# Editing a minibinder against a Bacteroidota long-chain-fatty-acyl-CoA reductase

The target was long-chain-fatty-acyl-CoA reductase from Bacteroidota.

Target sequence: MNIKKRIGAFSKLGEILRNYFDKNKSKNNTFLNKWETEIEKQIAEQHFFNAWFTPENVEFALKSWAKLLTKQNIEKWLSGYKINEQKKPKNIGVILAGNIPLVGMHDFVSVLISGNNLIGKLSSKDDSLLKLMTAILCDIEPDFSGNIIFTNNILQNFDAVIATGSNNSARYFEYYFAKYPSLIRKNRNSIAILNGKESDKDLENLSNDVFLYFGLGCRSISKIYVPENYDFDKFFIAFDKWNFISKHNKYANNYDYYKSVYQMNKIGFLDNGFMLLKNDNQIYSPLAVIFYEYYSDIINLAPEINKNINEIQCVVSELNEIENSMPFGTTQNPHLCDYADNADTMKFLLNL

Starting binder: MRQLHFDPEEDFSGENIRELREAVKEIAEEVDDLDEAFERLEEAFERYDIIVEDSDKDYEEDEIVFALKNEEGKEYLLFWSEDLVAFFKIN

Predicted complex (target, then binder):
């Protein structure tokens, strides 16, 4: 199957997803509406199998991929690579995480669009969403049916591995897959750098970078840098729209756990009833906790951040002194070329 | 069913670490809950006098890693998840 057919199939998948979310869609378009009931069912029911997969989070993930999968976006993404259509397909084992809906979707698209075969190891926490994407894709282009296998078992019969996981999972993956061509991505975290002059809207947008997907994953903010004498009252007011997050049992358990740990160890923290702020020079905060640090001069801060750039996925800031920063509210909307761990998955796949 | 990926018994140098290896296998077959697994594994480490050099529990992914050392200084990694328990020598 040539690259043009592969691009066309993923573009059509995107069209079906966009149609599902289109308020003005034609009710009579049976081709674009074929999957409506199954998509609706998946959105509504995932939380029964994984408490992190609320209908809102599943819907946000599907909307995000609906926006990304256009012919124009895919062609722009692929324009930076030399694609050899005569290369024989390799069997690519992909270890799929289950913490965020469709977290493995970018690897899924990358493997198949590069002309390789996917052997997907599903997480017990998400064994259905990529199967839905596969069912739709194979309905569009049946030739993909021979290129996709899912398993719940240990990966076998692969030529190369892509694995994304926690710090704990990465220790195992590095040991187990050492003898194969592999792309093993470790947890990263994201940071925000405030100037102290952010508007209420800026801080509201930042709260989305903190709380979308409950703050799970590498694109969620875990550390903020604030100017000296920063007043967190304005910050907490802007974040208050997320106070309902404390009604989620798993989130509340994490909040309660770390609050208890900090109290027992006599560690100072700020607390608004659903999130904890702790002064800490580390980047990697636990769920429900944001680390913060004061800075006096941005010129001195920027080099310090660059020392750790390999451990940072996203930097959000309005400060011009910070290279490659993103606008507030955008961390969970990566482009197709924004690779996890800044590891070029497409380059890995094309050079096998 | 949770899968087990254990190095061969020959790689487990010493009676205490070999007894631990079998105890971990039994715990993996009996226990599904992460906190119960962590407690049962810590009890086994104490029972067999195995040194725990580092431990980490990840509530986001429901995973545990233990870095272990036997009396001879041999190092082992025990990885525990809902889908997989792996126990292997690292030096």
């Amino acid at each position: 199957m040539n690259i043009k057919k592969r691009i066309g199939a993923f573009s059509k998948l995107g069209e079906i997803l966009r149609n599902y979310f289109d308020k003005n869609k034609s009710k009579n378009n049976t081709f674009l509406n074929k999957w409506e009931t199954e998509i609706e069912k998946q959105i509504a029911e995932q939380h029964f199998f994984n408490a992190w997969f609320t209908p809102e989070n599943v819907e946000f993930a599907l909307k995000s991929w609906a926006k990304l999968l256009t012919k124009q976006n895919i062609e722009k993404w692929l324009s930076g690579y030399k694609i050899n259509e005569q290369k024989k397909p390799k069997n690519i084992g992909v270890i799929l995480a289950g913490n965020i809906p469709l977290v493995g979707m970018h690897d899924f698209v990358s493997v198949l669009i590069s002309g390789n075969n996917l052997i997907g190891k599903l997480s017990s926490k998400d064994d259905s969403l990529l199967k839905l994407m596969t069912a739709i894709l194979c309905d569009i282009e049946p030739d993909f049916s021979g290129n996709i296998i899912f398993t719940n078992n240990i990966l076998q019969n692969f030529d190369a591995v892509i694995a994304t996981g926690s710090n704990n999972s990465a220790r195992y993956f590095e040991y187990y897959f050492a003898k194969y061509p592999s792309l093993i991505r470790k947890n990263r975290n994201s940071i925000a750098i405030l100037n102290g002059k952010e508007s209420d809207k800026d801080l509201e947008n930042l709260s989305n970078d903190v709380f979308l997907y409950f703050g799970l994953g590498c694109r969620s903010i875990s550390k903020i840098y604030v100017p000296e004498n920063y007043d967190f009252d304005k910050f907490f007011i802007a974040f208050d729209k997320w106070n309902f997050i404390s009604k989620h049992n798993k989130y509340a358990n994490n909040y309660d756990y770390y609050k208890s740990v900090y109290q027992m160890n006599k560690i100072g923290f700020l607390d608004n009833g659903f999130m904890l702020l702790k002064n800490d020079n580390q980047i990697y905060s636990p769920l429900a906790v944001i680390f913060y640090e004061y800075y006096s001069d941005i010129i001195n801060l920027a080099p310090e951040i660059n020392k750790n750039i390999n451990e940072i996925q996203c930097v959000v800031s309005e400060l011009n002194e910070i290279e490659n920063s993103m606008p507030f509210g955008t961390t969970q909307n990566p482009h197709l070329c924004d690779y996890a761990d800044n590891a070029d998955t497409m380059k890995f796949l094309l050079n096998l | 069913m949770r899968q087990l990926h254990f190095d061969p018994e020959e790689d487990f140098s010493g009676e205490n670490i070999r007894e631990l290896r079998e105890a971990v296998k039994e715990i993996a077959e009996e226990v599904d809950d992460l906190d119960e697994a962590f407690e049962r594994l810590e009890e086994a480490f104490e029972r067999y006098d195995i040194i725990v050099e580092d431990s980490d529990k990840d509530y986001e992914e429901d995973e545990i890693v233990f870095a272990l050392k036997n009396e001879e200084g041999k190092e082992y990694l025990l990885f525990w998840s809902e889908d997989l328990v792996a126990f292997f020598k690292i030096n």

All structures and binding effects here were computed, not measured.

## L77->W

L77->W was predicted to be neutral and was not kept. On binder strand 4, leucine and tryptophan both rested against target R171, so the larger ring found no new partner. Elsewhere, binder D83 gained contact with target S123, while binder Q3 lost its hydrogen bonds to target N153 and I154, and binder F79 left target Y172.

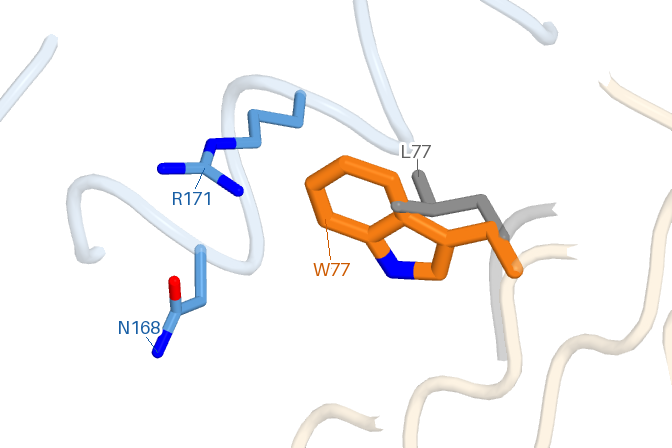
L77->W beside target N168 and R171, with the old side chain gray, the new one orange and target residues blue. Only one of the repeated predictions is pictured each time, with dashes for its possible hydrogen bonds; the text goes by what most predictions agree on, which may be fewer bonds.

## Q3->I, D54->H, E63->K

This mutant was predicted to be strongly deleterious and could not be placed reliably on the target. Originally, Q3 hydrogen-bonded to target N153 and I154, D54 formed a salt bridge with target R171, and E63 hydrogen-bonded to target S166. Removing those polar groups, including a charge reversal at 63, may have been responsible, but no edit was isolated.

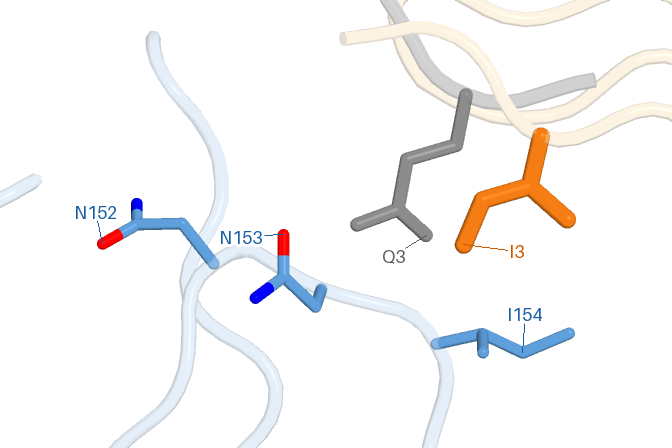
Q3->I with target N152, N153 and I154.

## E82->D

Computed binding went up with E82->D, which became the baseline. This loop residue only grazed target S124 and K125, before and after shortening. Binder Q3 again lost its hydrogen bonds, suggesting they were dispensable. The contacts do not explain the gain.

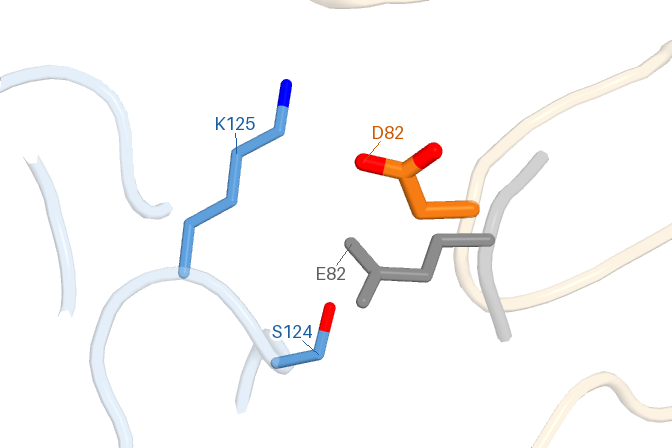
E82->D near target S124 and K125.

## D56->N, V65->L, A67->I

These edits were predicted to strengthen binding and were carried forward together. On strand 2, N56 kept the aspartate's hydrogen bond to target N168 and added another through the backbone. On strand 3, L65 reached target R171 as well as N168, whereas I67, like alanine, only brushed R171.

Binder L77 now lay against target Y172 and Y175, and binder I90 against Y175, although binder H5 and D7 lost hydrogen bonds to target Y176 and Y175, respectively. Fuller hydrophobic coverage of this target helix plausibly contributed.

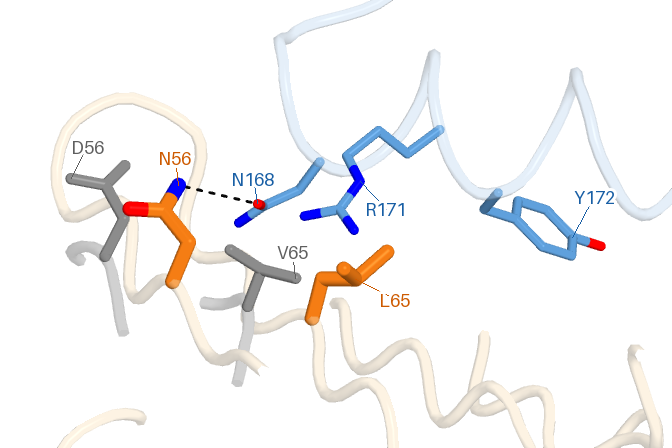
V65->L and D56->N with target N168, R171 and Y172.

## E63->D, I64->L, L77->S, F79->L

Predicted binding was about unchanged, so the baseline stayed. D63 kept the hydrogen bond to target S166 and added one to N168. L64 remained marginal to N168, and L79 covered target N168, S169 and Y172 as phenylalanine had. S77 gave up contact with target Y172 and Y175. Binder D54 lost its salt bridge, while binder D7 regained its bond to Y175. Gains and losses may have cancelled.

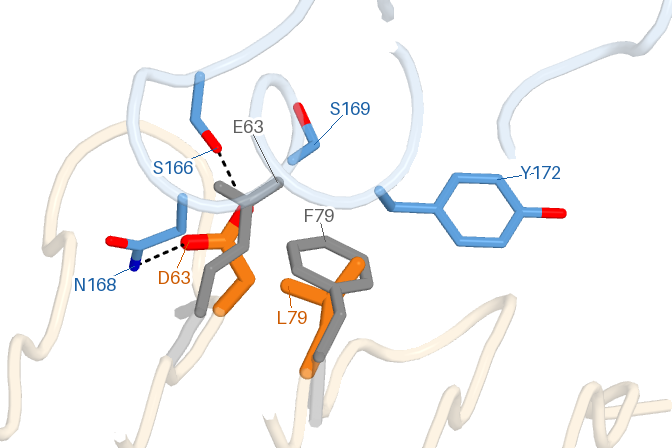
F79->L and E63->D with target S166, N168, S169 and Y172.

## E61->N, E63->L, L65->Y

Computed binding fell sharply, leaving no trustworthy model of the complex. In the baseline, loop residue E61 touched target S166, E63 hydrogen-bonded to it, and L65 sat against target N168 and R171. Leucine at 63 cannot make that side-chain bond, and tyrosine may have crowded position 65.

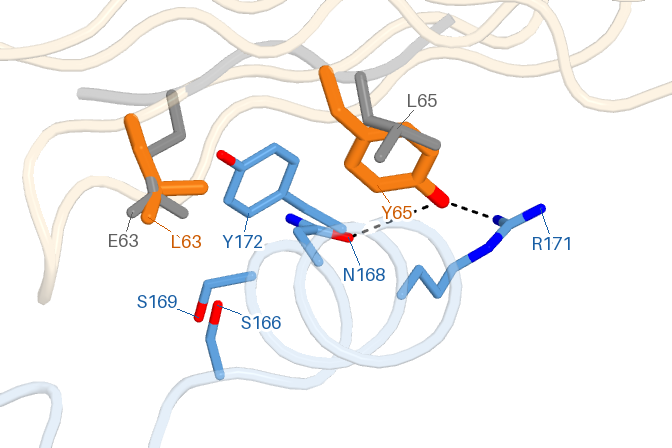
L65->Y and E63->L with target S166, N168, S169, R171 and Y172.

## Q3->N, N56->Y, E63->Q

This combination was expected to hurt badly, and its placement was uncertain. Q3 had been only loosely associated with target N152, N153 and I154, making the other edits likelier causes. Tyrosine replaced the compact amide bonded to target N168. Glutamine at 63 could in principle still bond to target S166, but lacks the negative charge.

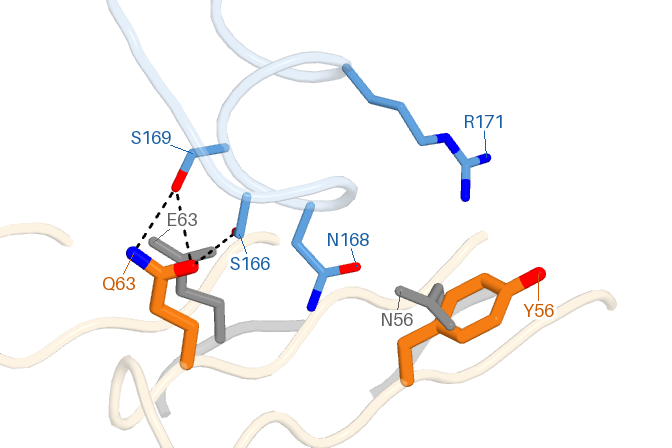
E63->Q and N56->Y with target S166, N168, S169 and R171.

## F38->Y

F38->Y was predicted to be neutral and was dropped. Neither ring on binder helix 2 made lasting contact with the target, consistent with the added hydroxyl making little difference.

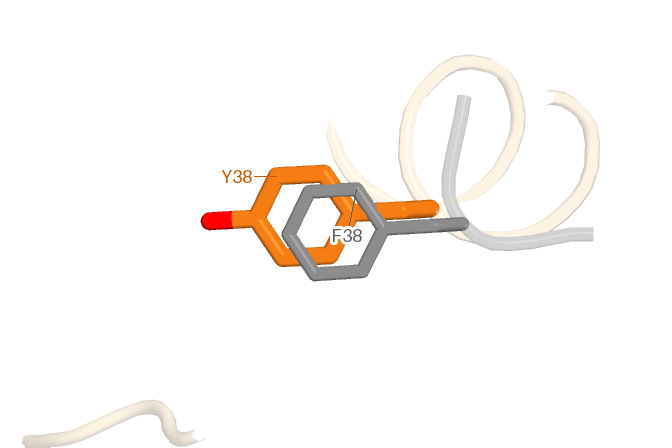
F38->Y, with no target residue close enough to draw.

## I67->Y

The I67->Y mutant was predicted to bind far more weakly. Tyrosine pressed against target R171, which isoleucine had only skimmed. Meanwhile, binder D54 lost its salt bridge to R171, binder L77 left target Y172, and binder F88 left target Y176. A salt bridge from binder D62 to target K125 did not compensate. The bulky ring probably disturbed the fit against the helix, showing that extra contact at one position can be costly nearby.

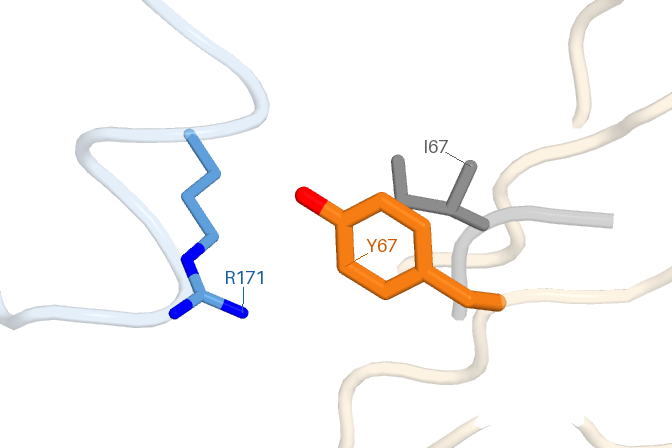
I67->Y beside target R171.

## A86->E

A86->E was predicted to weaken binding. Alanine on strand 5 lay against target Y172, and glutamate kept that contact while adding a hydrogen bond. The likely cost was fitting a longer, charged group against an aromatic surface, where one bond may not repay the loss of surrounding water.

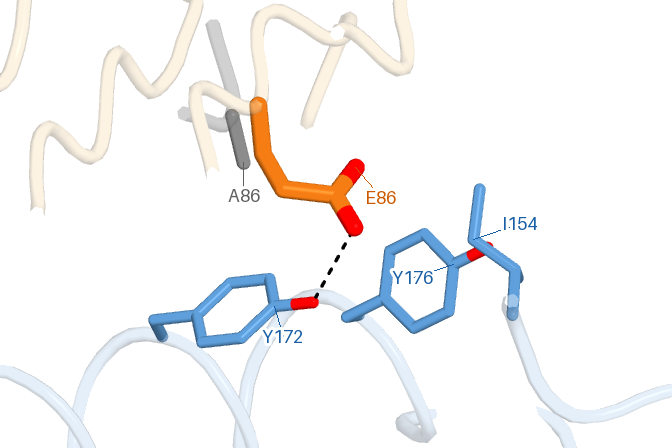
A86->E with target I154, Y172 and Y176.

## D62->P, L65->K, F88->Q

These edits were predicted to be severely deleterious, with no dependable binding geometry. D62 had no steady target partner, though proline could have distorted strand 3. Lysine put a positive charge where L65 had met target R171. Glutamine removed the ring with which F88 had contacted target Y172, Y175 and Y176. Any of these could have contributed.

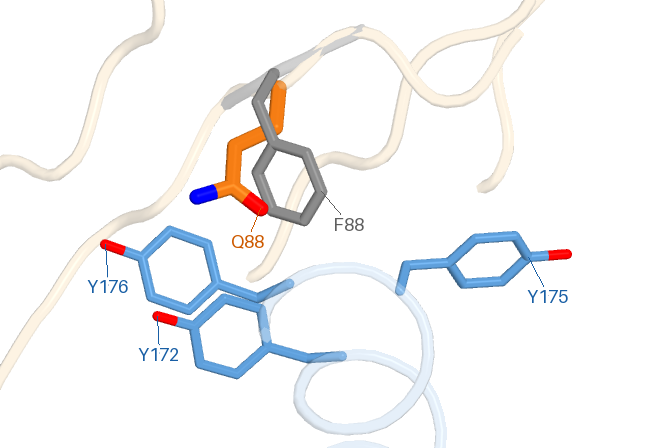
F88->Q, overlaid on the earlier design's pose, with target Y172, Y175 and Y176.

## H5->D, D11->L, A86->S, F87->L

This mutant was predicted to bind more tightly and became the baseline. On strand 1, D5 touched target I154 and Y176 and hydrogen-bonded to Y176, just as histidine had. S86 stayed against target Y172, suggesting that a small, uncharged polar group fitted where glutamate had not. Positions 11 and 87 had no lasting target contacts before or after. The contacts leave the improvement unexplained.

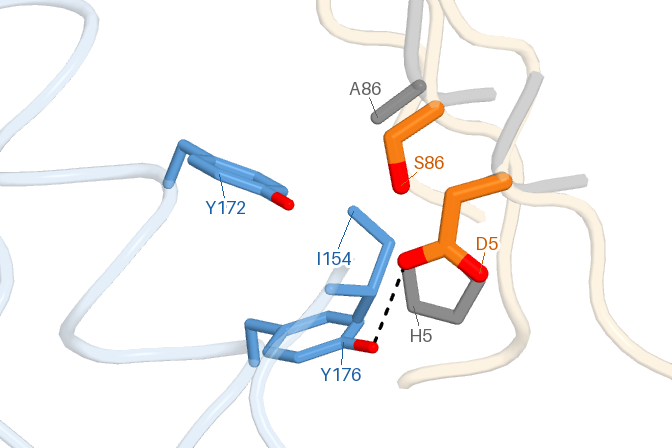
H5->D and A86->S with target I154, Y172 and Y176.

## D54->S, I64->A, S86->D

Computed binding dropped steeply, and no convincing complex emerged. Serine removed the charge that paired D54 with target R171, while alanine trimmed a residue at the fringe of target N168. Aspartate brought an acid beside target Y172, echoing A86->E, although its own share of the loss is unknown.

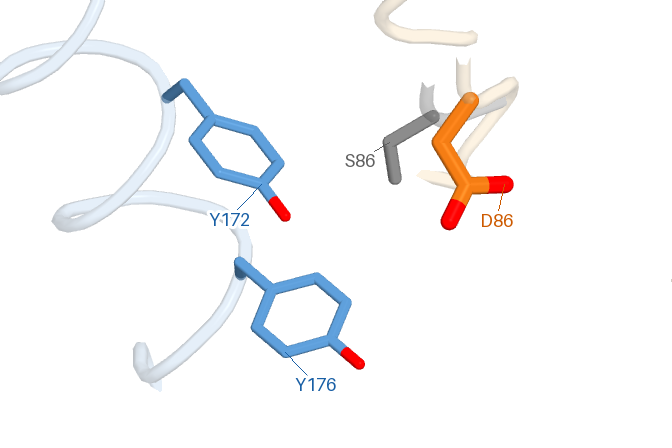
S86->D, overlaid on the earlier design's pose, with target Y172 and Y176.

## E19->K

E19->K was expected neither to help nor to hurt, and was not retained. This position on binder helix 1 had no stable target contact with either charge. A hydrogen bond appeared between binder E60 and target Y284 without evident benefit.

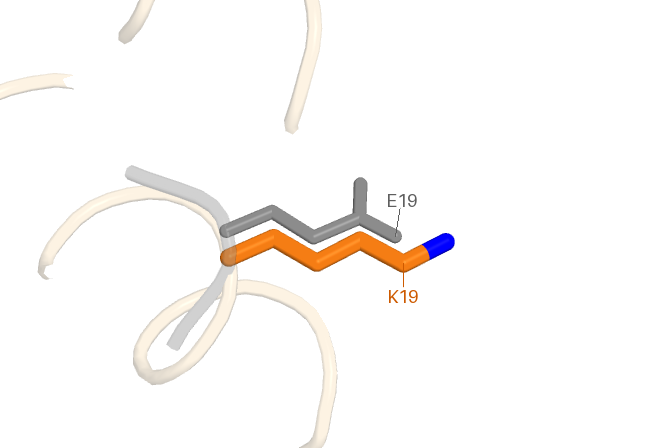
E19->K, with no target residue near enough to show.

## Q3->I, D5->L, E63->F

The final mutant was predicted to bind much more weakly, and its position on the target was unresolved. In the baseline, Q3 hydrogen-bonded to the backbone of target N152, D5 to target Y176, and E63 to target S166. The hydrophobic replacements could make none of those side-chain bonds, which may explain the result.

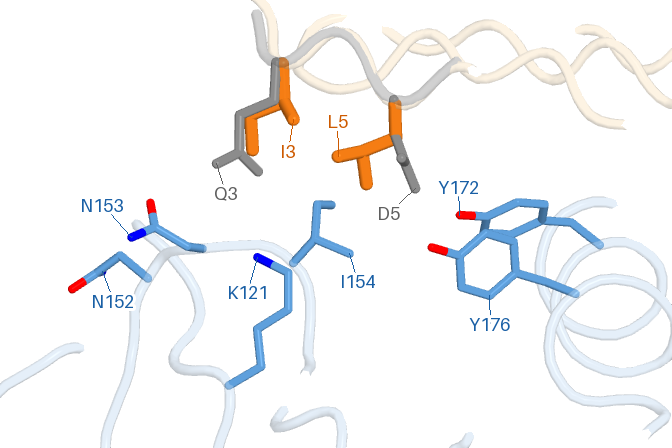
D5->L and Q3->I, overlaid on the earlier design's pose, with target K121, N152, N153, I154, Y172 and Y176.

## What the predictions favor

The best design carried H5->D, D11->L, D56->N, V65->L, A67->I, E82->D, A86->S and F87->L. It was predicted to bind far more tightly than the starting binder, with a confidently modelled interface.

Final binder: MRQLDFDPEELFSGENIRELREAVKEIAEEVDDLDEAFERLEEAFERYDIIVEDSNKDYEEDEILFILKNEEGKEYLLFWSDDLVSLFKIN

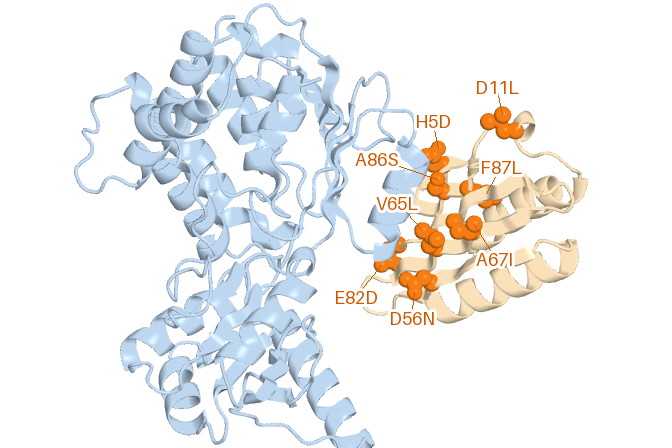
The final complex, with the target pale blue, the binder pale orange and side chains changed from the start as orange spheres.

The predictions favor a binder sheet that covers target N168, R171, Y172, Y175 and Y176, mainly with hydrophobic side chains: binder L65, L77, F79, L84, F88 and I90. Positions 77 and 79 showed some tolerance. Position 86, facing target Y172, suits alanine or serine, and position 67 suits an aliphatic residue.

Around that patch, the favored polar pairs are binder D54 with target R171, binder N56 with target N168, binder D5 with target Y176, and an acid at binder 63 with target S166. Every mutant lacking that acid did far worse in the predictions, though each also carried other edits.

The clearest things to avoid, each tested alone, are tyrosine at binder 67 and glutamate at binder 86. Both added a contact, yet lowered computed binding.